User: The target is a TIGR03067 domain-containing protein from Opitutaceae.

Target sequence: MIDGIWEPQGAEFGGQAVPPPGLVMLIEADRYTITRESGERDEGRIEISGDGSAGWHEIDIVCEQGAGAGQRLRAIMRRRGNLLQLCYHAEENGERPQAFVSRRGSLAVLVRYRRIGDG

Starting nanobody, numbered sequentially along the chain: QVKLQESGGGLVQPGESLTLSCAVSVRVPNYYDSGWYRQAPGKQREMVASIYDDGTTHYLDSVKGRFTVSRDNTKNTVKLQMNSLKPEDTAIYYCNAFDNRSGFFILYWGQGTQVTVSS

Co-folded model of the target and the binder:
């Protein structure tokens, strides 16, 4: 469904554009691997819920290895061809976002990825 | 895991100064690095000052000219110099930091330090 090699194109927090992280994200089934320019790796799981009838999925990002190990982020996700949008609450176990927007005063982070390969 | 520890709060008279300090267990990169928020009883938590990795700062309008945020990267500390304190500045002050080393932006908060400006 979202398998592939993904590169962040842009990010927003608090109603403002922020620099996207310099990384590549490989998704294989329910697992992700993030590789930074430094060569550092982070791994974890993407737990998907719901049937996607609303046009997007509720997911949890479960960080298992690397700097964020042990963290769980509550998110929503949707794919539009070679574009993937991920919106998540920046605090661990925070309130799941209900829209793909980062408004002033919210703690939601919105990231847009472009597919750059099949993996 | 990132840990934050505030210090420097207390009870002061109007017009006096305080310096708040926040020790951060690791240096977290990004220009959304660190900041100070405050929360008075019955009010929403509000951003007071923020300092990015490149040294750029932002302030709440009501504290501009009185408060100064700074970073000492050799000590992994963020400071808030508060001059000309007013009773309206009474609040619990929290430092925060983003940790993006995992490839996701994760926000951490300190426990808070009380600042009370007597009337």
């Amino acid at each position: 469904m979202i398998d592939g090699i993904w590169e962040p194109q842009g990010a927003e927090f608090g109603g403002q554009a922020v620099p996207p992280p310099g990384l590549v994200m490989l998704i294989e089934a329910d697992r992700y691997t993030i590789t930074r320019e430094s060569g550092e790796r982070d791994e974890g799981r993407i737990e998907i819920s719901g049937d996607g009838s609303a046009g997007w999925h509720e997911i949890d990002i479960v960080c298992e290895q690397g700097a964020g190990a042990g963290q769980r982020l509550r998110a929503i996700m949707r794919r539009r061809g070679n574009l993937l949008q991920l919106c998540y609450h920046a605090e661990e176990n925070g309130e799941r976002p209900q829209a793909f927007v980062s408004r002033r005063g919210s703690l939601a982070v919105l990231v847009r990825y472009r597919r750059i390969g099949d993996g | 895991q990132v840990k934050l520890q505030e210090s420097g709060g207390g009870l002061v008279q109007p017009g006096e100064s305080l310096t708040l300090s926040c020790a951060v267990s690791v240096r977290v990169p990004n220009y959304y690095d660190s900041g100070w928020y405050r929360q008075a009883p019955g009010k929403q938590r509000e951003m007071v000052a923020s300092i990015y990795d490149d040294g750029t700062t932002h302030y709440l309008d009501s504290v501009k000219g009185r408060f100064t945020v700074s970073r000492d990267n050799t000590k992994n500390t963020v400071k808030l110099q508060m001059n000309s304190l007013k009773p309206e500045d009474t609040a619990i002050y929290y430092c925060n930091a983003f940790d993006n080393r995992s490839g996701f932006f994760i926000l951490y908060w300190g426990q808070g330090t009380q600042v009370t400006v007597s009337s």

All structures and binding effects here come from computed models of the complex, not from measurements.

What does D99S, in the nanobody's CDR3, do in the first round?

Expert: It gives a predicted gain and becomes the parent. Neither aspartate nor serine keeps a lasting hold on the target, so the effect is probably indirect. Removing the charge may help the loop settle: nearby, binder R101 gains a salt bridge to target E40, and binder F98 and F104 reach target V109 and C63, respectively.

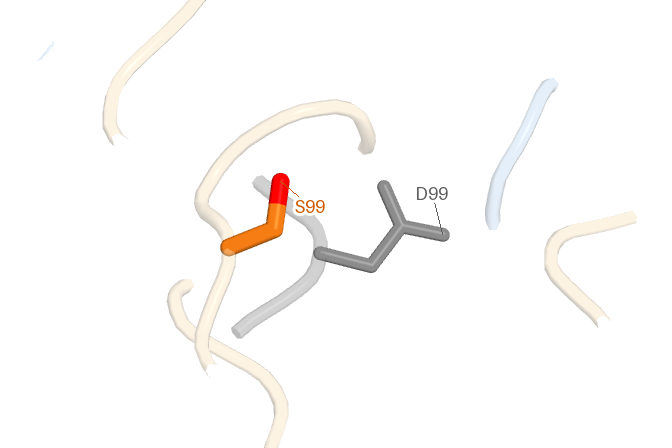
D99S, with no target residue close enough to draw; close-ups show the old side chain gray, the new one orange and target residues blue. The close-ups each come from a single predicted structure, whose polar contacts are dashed; the discussion ignores those that don't recur across predictions.

User: What about D33V/L107V, in CDR1 and CDR3?

Expert: The pair is predicted to boost binding and is carried forward. Where aspartate made no stable contact, V33 offers a nonpolar surface to target F13. Binder V107 keeps the leucine's backbone hydrogen bond to target A90, though it no longer reaches the target's own L107. Framework R45 also gains a salt bridge to target E91. Either substitution could be responsible.

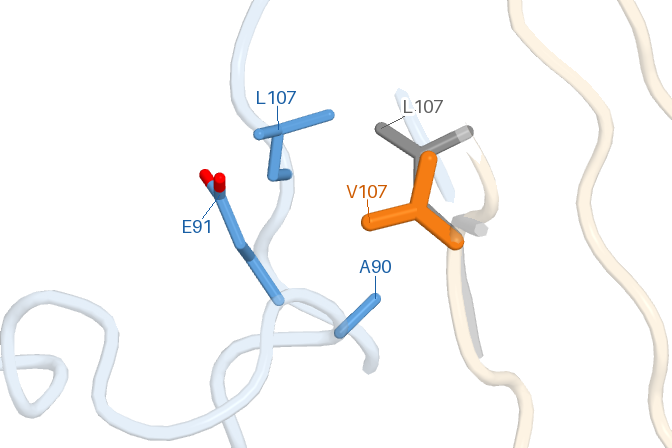
L107V beside target A90, E91 and L107.

User: How does G103M/F104W, in CDR3, fare?

Expert: It brings a large predicted loss. Binder F104 sits in a hydrophobic pocket formed by target Y32, I34, I61, L73, L86 and Y88. Tryptophan retains most of these and hydrogen bonds to target Y32, while M103 reaches target P21, M25, I34 and Y113. Despite those additions, the R101 salt bridge disappears. The combined bulk may shift the loop.

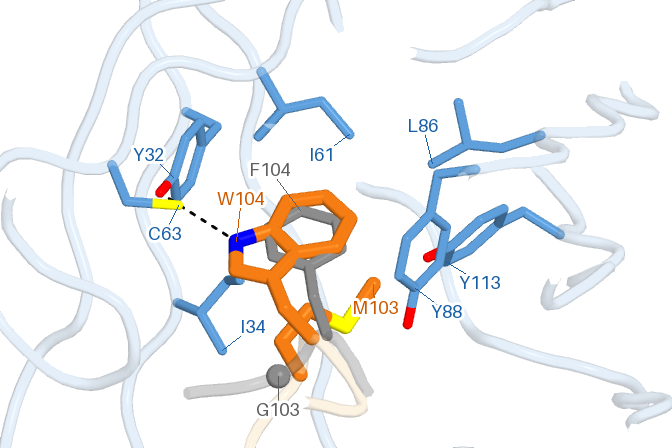
F104W and G103M among target Y32, I34, I61, L86, Y88 and Y113.

User: And S102E, in the same loop?

Expert: The predicted effect is negative. Glutamate keeps the serine's contact with target A67 and adds a salt bridge to target R36, but binder Y37 loses its hydrogen bond to the backbone of target G105. Target D42 is also close, so repulsion between the acids may outweigh the new bridge.

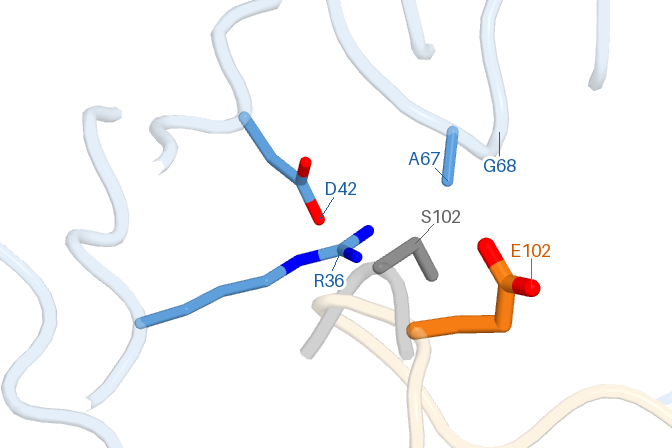
S102E near target R36, D42 and A67.

User: What happens with Y52F/S102N, which also involves CDR2?

Expert: It is predicted to be neutral, so the parent stays. Without the hydroxyl, F52 loses its hydrogen bonding to the backbone of target F13 and G14, but the ring still lies against target Q16 and V18. N102 adds contact with target G68 and a hydrogen bond to target Q71. Both substitutions may be mild, or they may cancel.

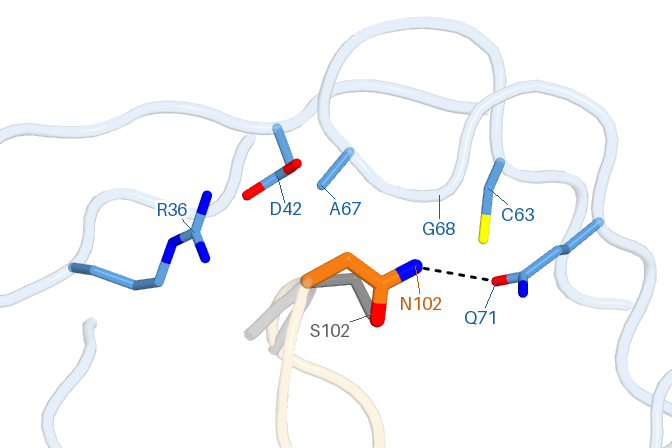
S102N near target A67, G68 and Q71.

User: What does Y59Q/S102L do?

Expert: It ranks far worse, and the complex cannot be modelled reliably. In the parent, Y59 of CDR2 has a backbone hydrogen bond with target R104, and S102 touches target A67. Leucine may be a poor match for the charged residues around position 102, but its effect cannot be separated from that of Y59Q.

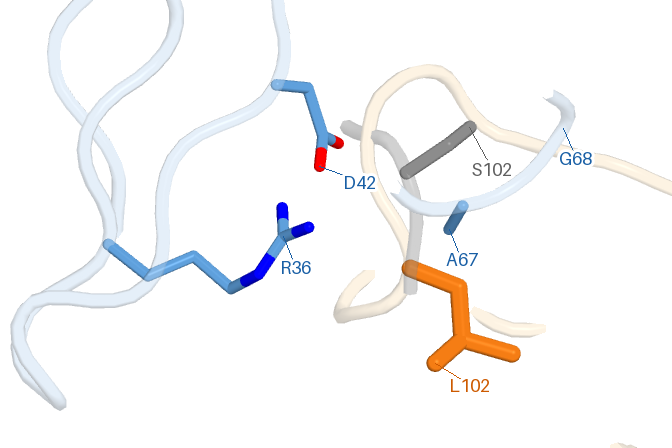
S102L near target R36, D42 and A67.

User: And Y59F alone?

Expert: Predicted binding is essentially unchanged, and the parent is retained. F59 has no persistent contact with the target, so neither the hydroxyl nor the hydrogen bond with target R104 appears to matter much.

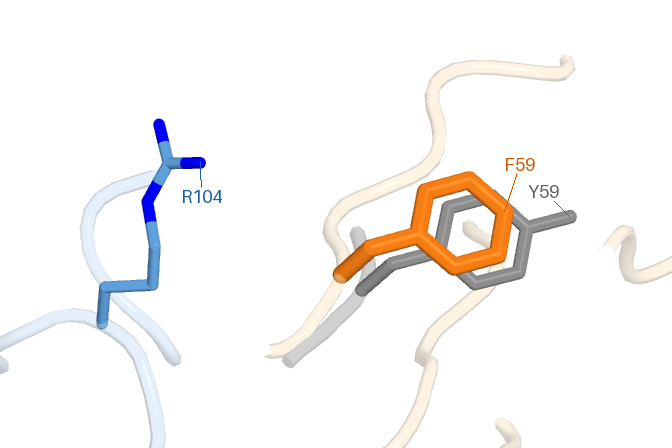
Y59F beside target R104.

User: How about Y52L/R101H?

Expert: The pair is predicted to be strongly deleterious. L52 touches only target Q16, giving up the tyrosine's contacts with F13, G14 and V18. H101 has a backbone hydrogen bond with target R36 but lacks the arginine's salt bridge to E40. That bridge also vanishes in the neutral Y52F/S102N, so its loss alone is an unlikely explanation.

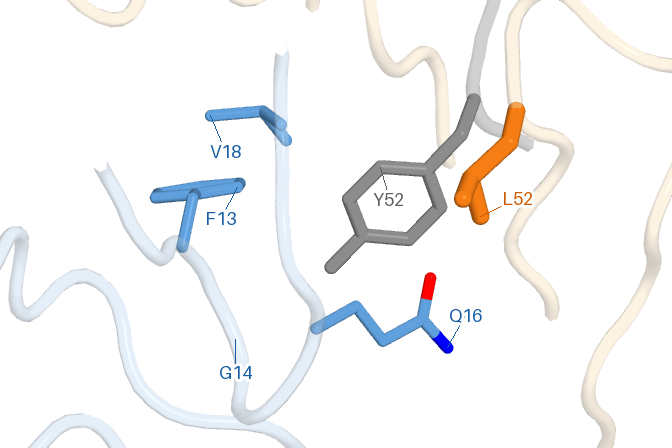
Y52L beside target F13, G14, Q16 and V18.

User: What comes of Y31R/I106P, in CDR1 and CDR3?

Expert: A large predicted loss. Binder Y31 rests against target V18 and P19, whereas arginine only grazes P19. Proline gives up the isoleucine's contacts with target Q71 and L73, and binder F104 loses L73 too. Proline's constrained backbone may distort CDR3, though both substitutions remove nonpolar contact.

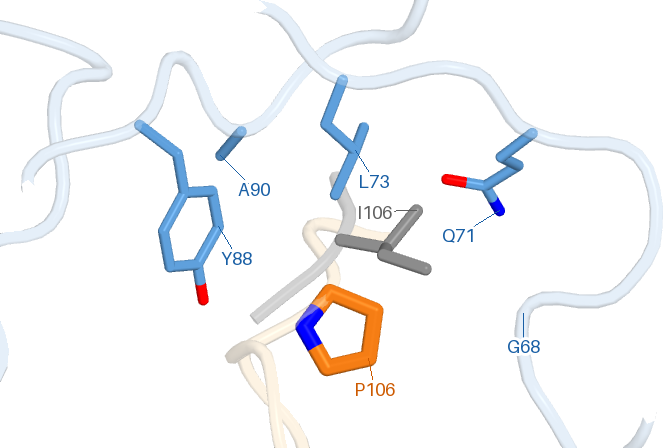
I106P near target Q71, L73, Y88 and A90.

User: What about V107I in the binder?

Expert: It is predicted to diminish binding. Isoleucine makes the same backbone hydrogen bond to target A90 and touches A90 and E91 just as valine does, so the contacts do not explain the result.

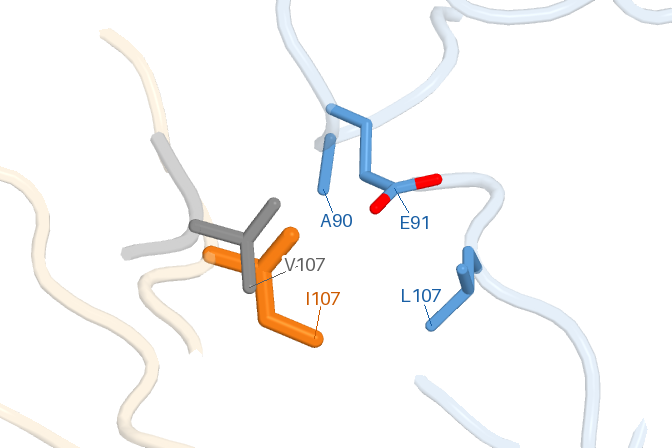
V107I beside target A90, E91 and L107.

User: How does Y52V/S102N compare with the parent?

Expert: It ranks far worse. N102 again reaches target G68 and Q71, but V52 only brushes target Q16, and binder T56 loses its contact with that residue. Since Y52F/S102N is neutral in the predictions and differs only at position 52, the valine accounts for the difference. An aromatic ring seems necessary to span the target strand from Q16 to V18.

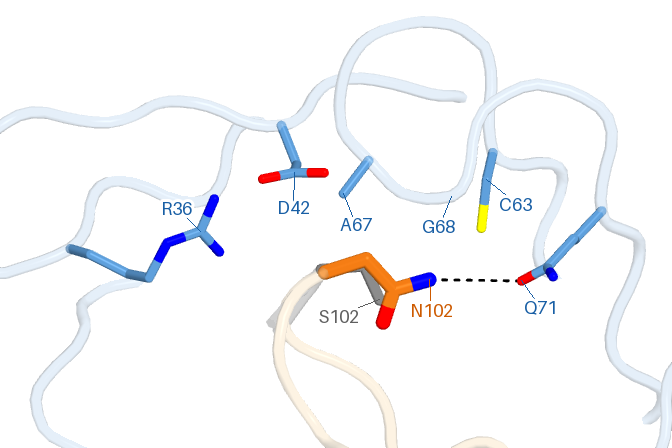
S102N beside target A67, G68 and Q71.

User: And Y52N/G103R?

Expert: The predicted effect is strongly negative, with no dependable model of the complex. Asparagine removes the ring that covers target Q16 and V18. Arginine puts a long, charged side chain where glycine lies close to target L23, I34 and R36. Either could be disruptive.

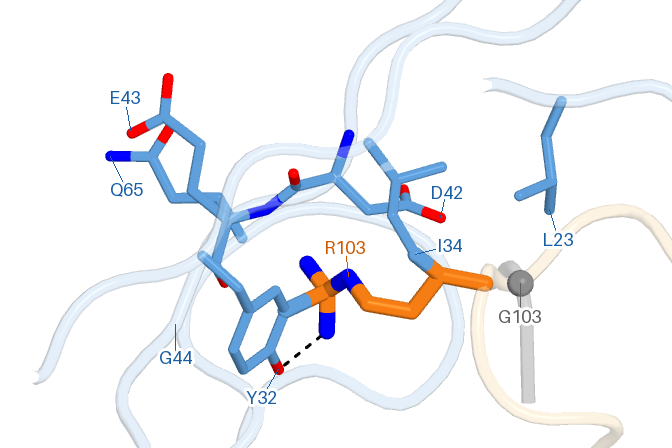
G103R near target L23, I34 and D42.

User: What does F98Y do in CDR3?

Expert: It is predicted to be neutral and is not kept. Tyrosine retains contact with target A90 but loses target F13, while binder H58 gains a hydrogen bond to target Q16. The position appears to tolerate an added hydroxyl.

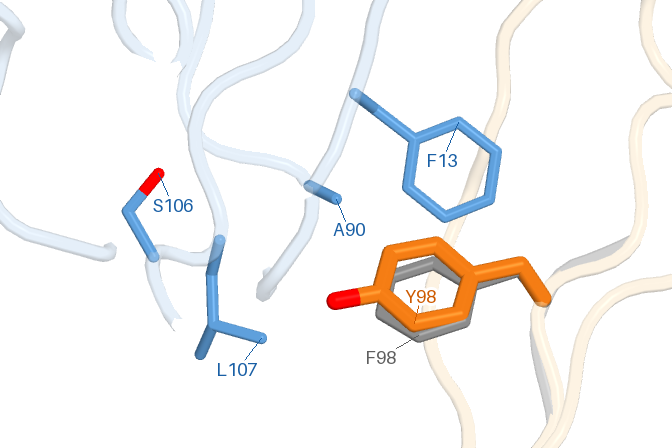
F98Y near target F13 and A90.

User: What about F104V?

Expert: It is predicted to diminish binding sharply, and the nanobody can no longer be placed on the target with confidence. Valine is hydrophobic but probably too short to fill the pocket around target I34, L86 and Y88. As a single substitution, it shows how heavily the modelled interface depends on this phenylalanine.

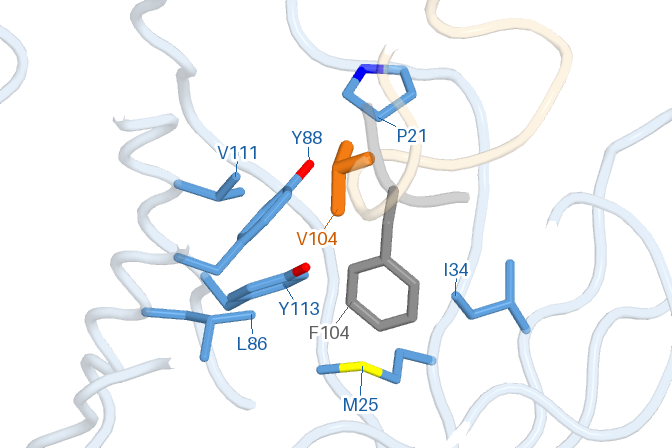
F104V among target M25, I34, L86 and Y88.

User: And H58I, in CDR2?

Expert: It ranks about level with the parent, which stays. Histidine only skims target G14, Q16 and R104, while isoleucine settles against R104. Binder D61 gains a salt bridge to that arginine, but binder T56 loses target Q16. This looks like an even trade at the edge of the interface.

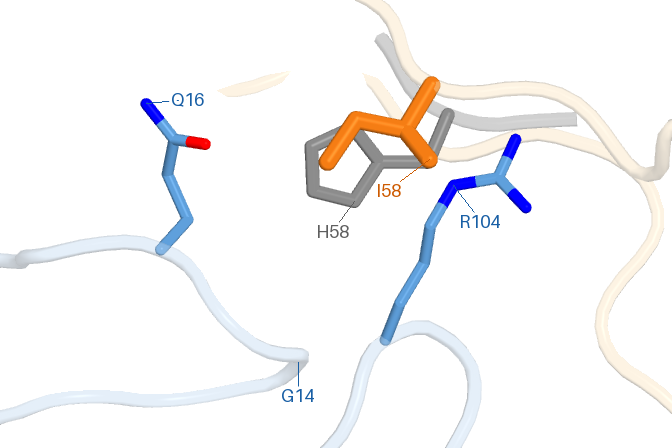
H58I near target G14, Q16 and R104.

User: How does Y59R/F104Y fare?

Expert: It gives a large predicted loss. R59 drops the hydrogen bond with target R104, although Y59F does so at no evident cost. More tellingly, Y104 leaves the hydrophobic pocket and lies against target R36 and D42. Burying its hydroxyl may be too costly, but a contribution from Y59R cannot be excluded.

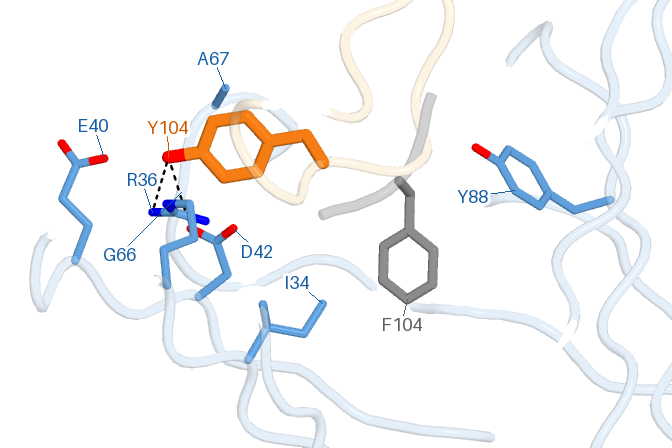
F104Y near target I34, R36, D42 and Y88.

User: What happens with G103Y/V107K?

Expert: It is predicted to be strongly deleterious, and no reliable bound arrangement emerges. Tyrosine may crowd target L23, I34 and R36, which lie close to the glycine. Lysine replaces a compact side chain against target A90 and E91 with a long, charged one. Their separate effects are unknown.

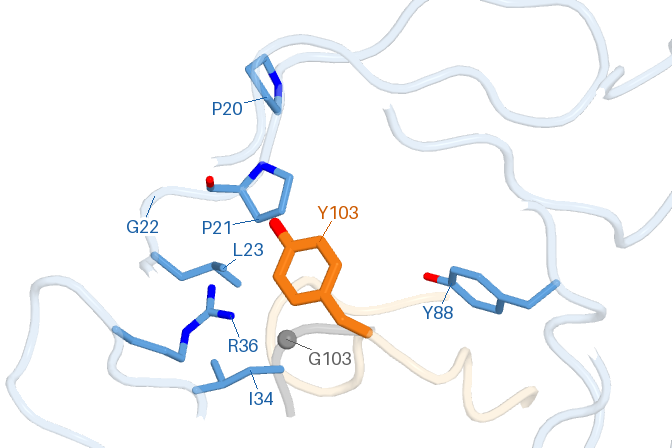
G103Y, laid onto the parent's pose, near target P21, L23, I34 and R36.

User: And F98L/S102R?

Expert: The pair is predicted to be beneficial and becomes the parent. L98 keeps target F13 but releases A90. R102 trades the serine's contact with target A67 for Q65 and D42, forming a salt bridge to D42, while binder R101 loses its bridge to target E40. A positive charge suiting D42 would also fit the predicted loss with S102E, although F98L may share the credit.

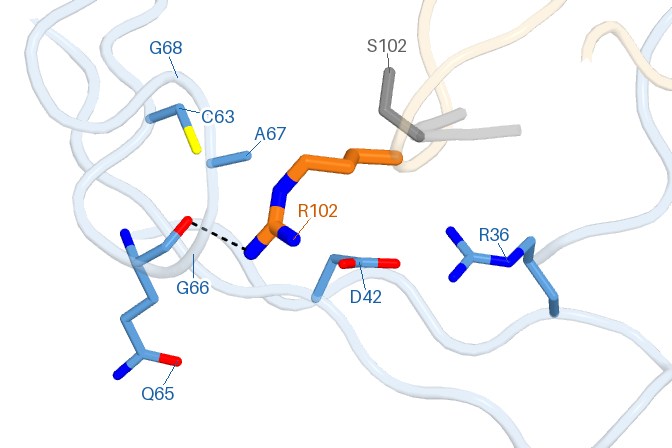
S102R near target R36, D42, Q65 and A67.

User: Which design is best overall?

Expert: The one carrying D33V/F98L/D99S/S102R/L107V. It ranks far better than the starting nanobody, and its interface is predicted with confidence.

Final sequence: QVKLQESGGGLVQPGESLTLSCAVSVRVPNYYVSGWYRQAPGKQREMVASIYDDGTTHYLDSVKGRFTVSRDNTKNTVKLQMNSLKPEDTAIYYCNALSNRRGFFIVYWGQGTQVTVSS

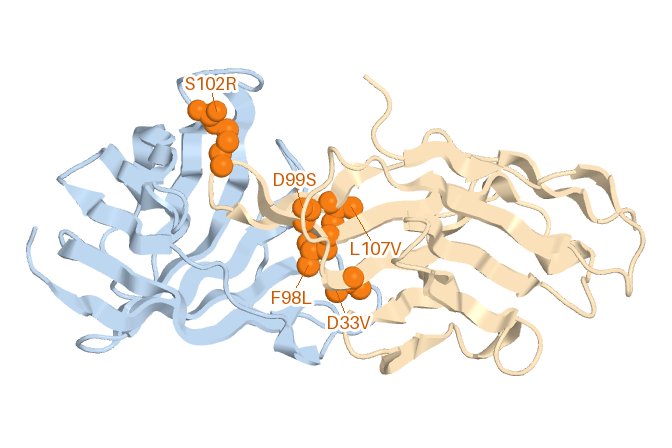
The whole final complex, with the target pale blue, the binder pale orange and side chains that differ from the start as orange spheres.

User: What does this target want from a binder?

Expert: The predictions favor an interface centered on CDR3, with phenylalanine at binder position 104 filling the pocket lined by target M25, Y32, I34, I61, L73 and Y88. Beside it, binder F105 covers target V18, P21, V109 and V111, though no round varies it. Binder V107 hydrogen bonds to target A90 through its backbone, and valine is preferred there over isoleucine.

The models also favor an aromatic ring at binder position 52 across target Q16 and V18, and an uncharged serine over aspartate at 99. Nonpolar residues at 33 and 98 against target F13, and arginine at 102 facing target D42, belong to the best design, but each enters as part of a pair. Framework R45 and W109 add polar contacts with target E91, while binder positions 58 and 59 tolerate isoleucine and phenylalanine, respectively.

The predictions argue against shrinking F104, losing the ring at 52 or placing glutamate at 102. On weaker evidence from paired substitutions, they also disfavor tryptophan or tyrosine at 104, bulky replacements for G103 and proline at 106.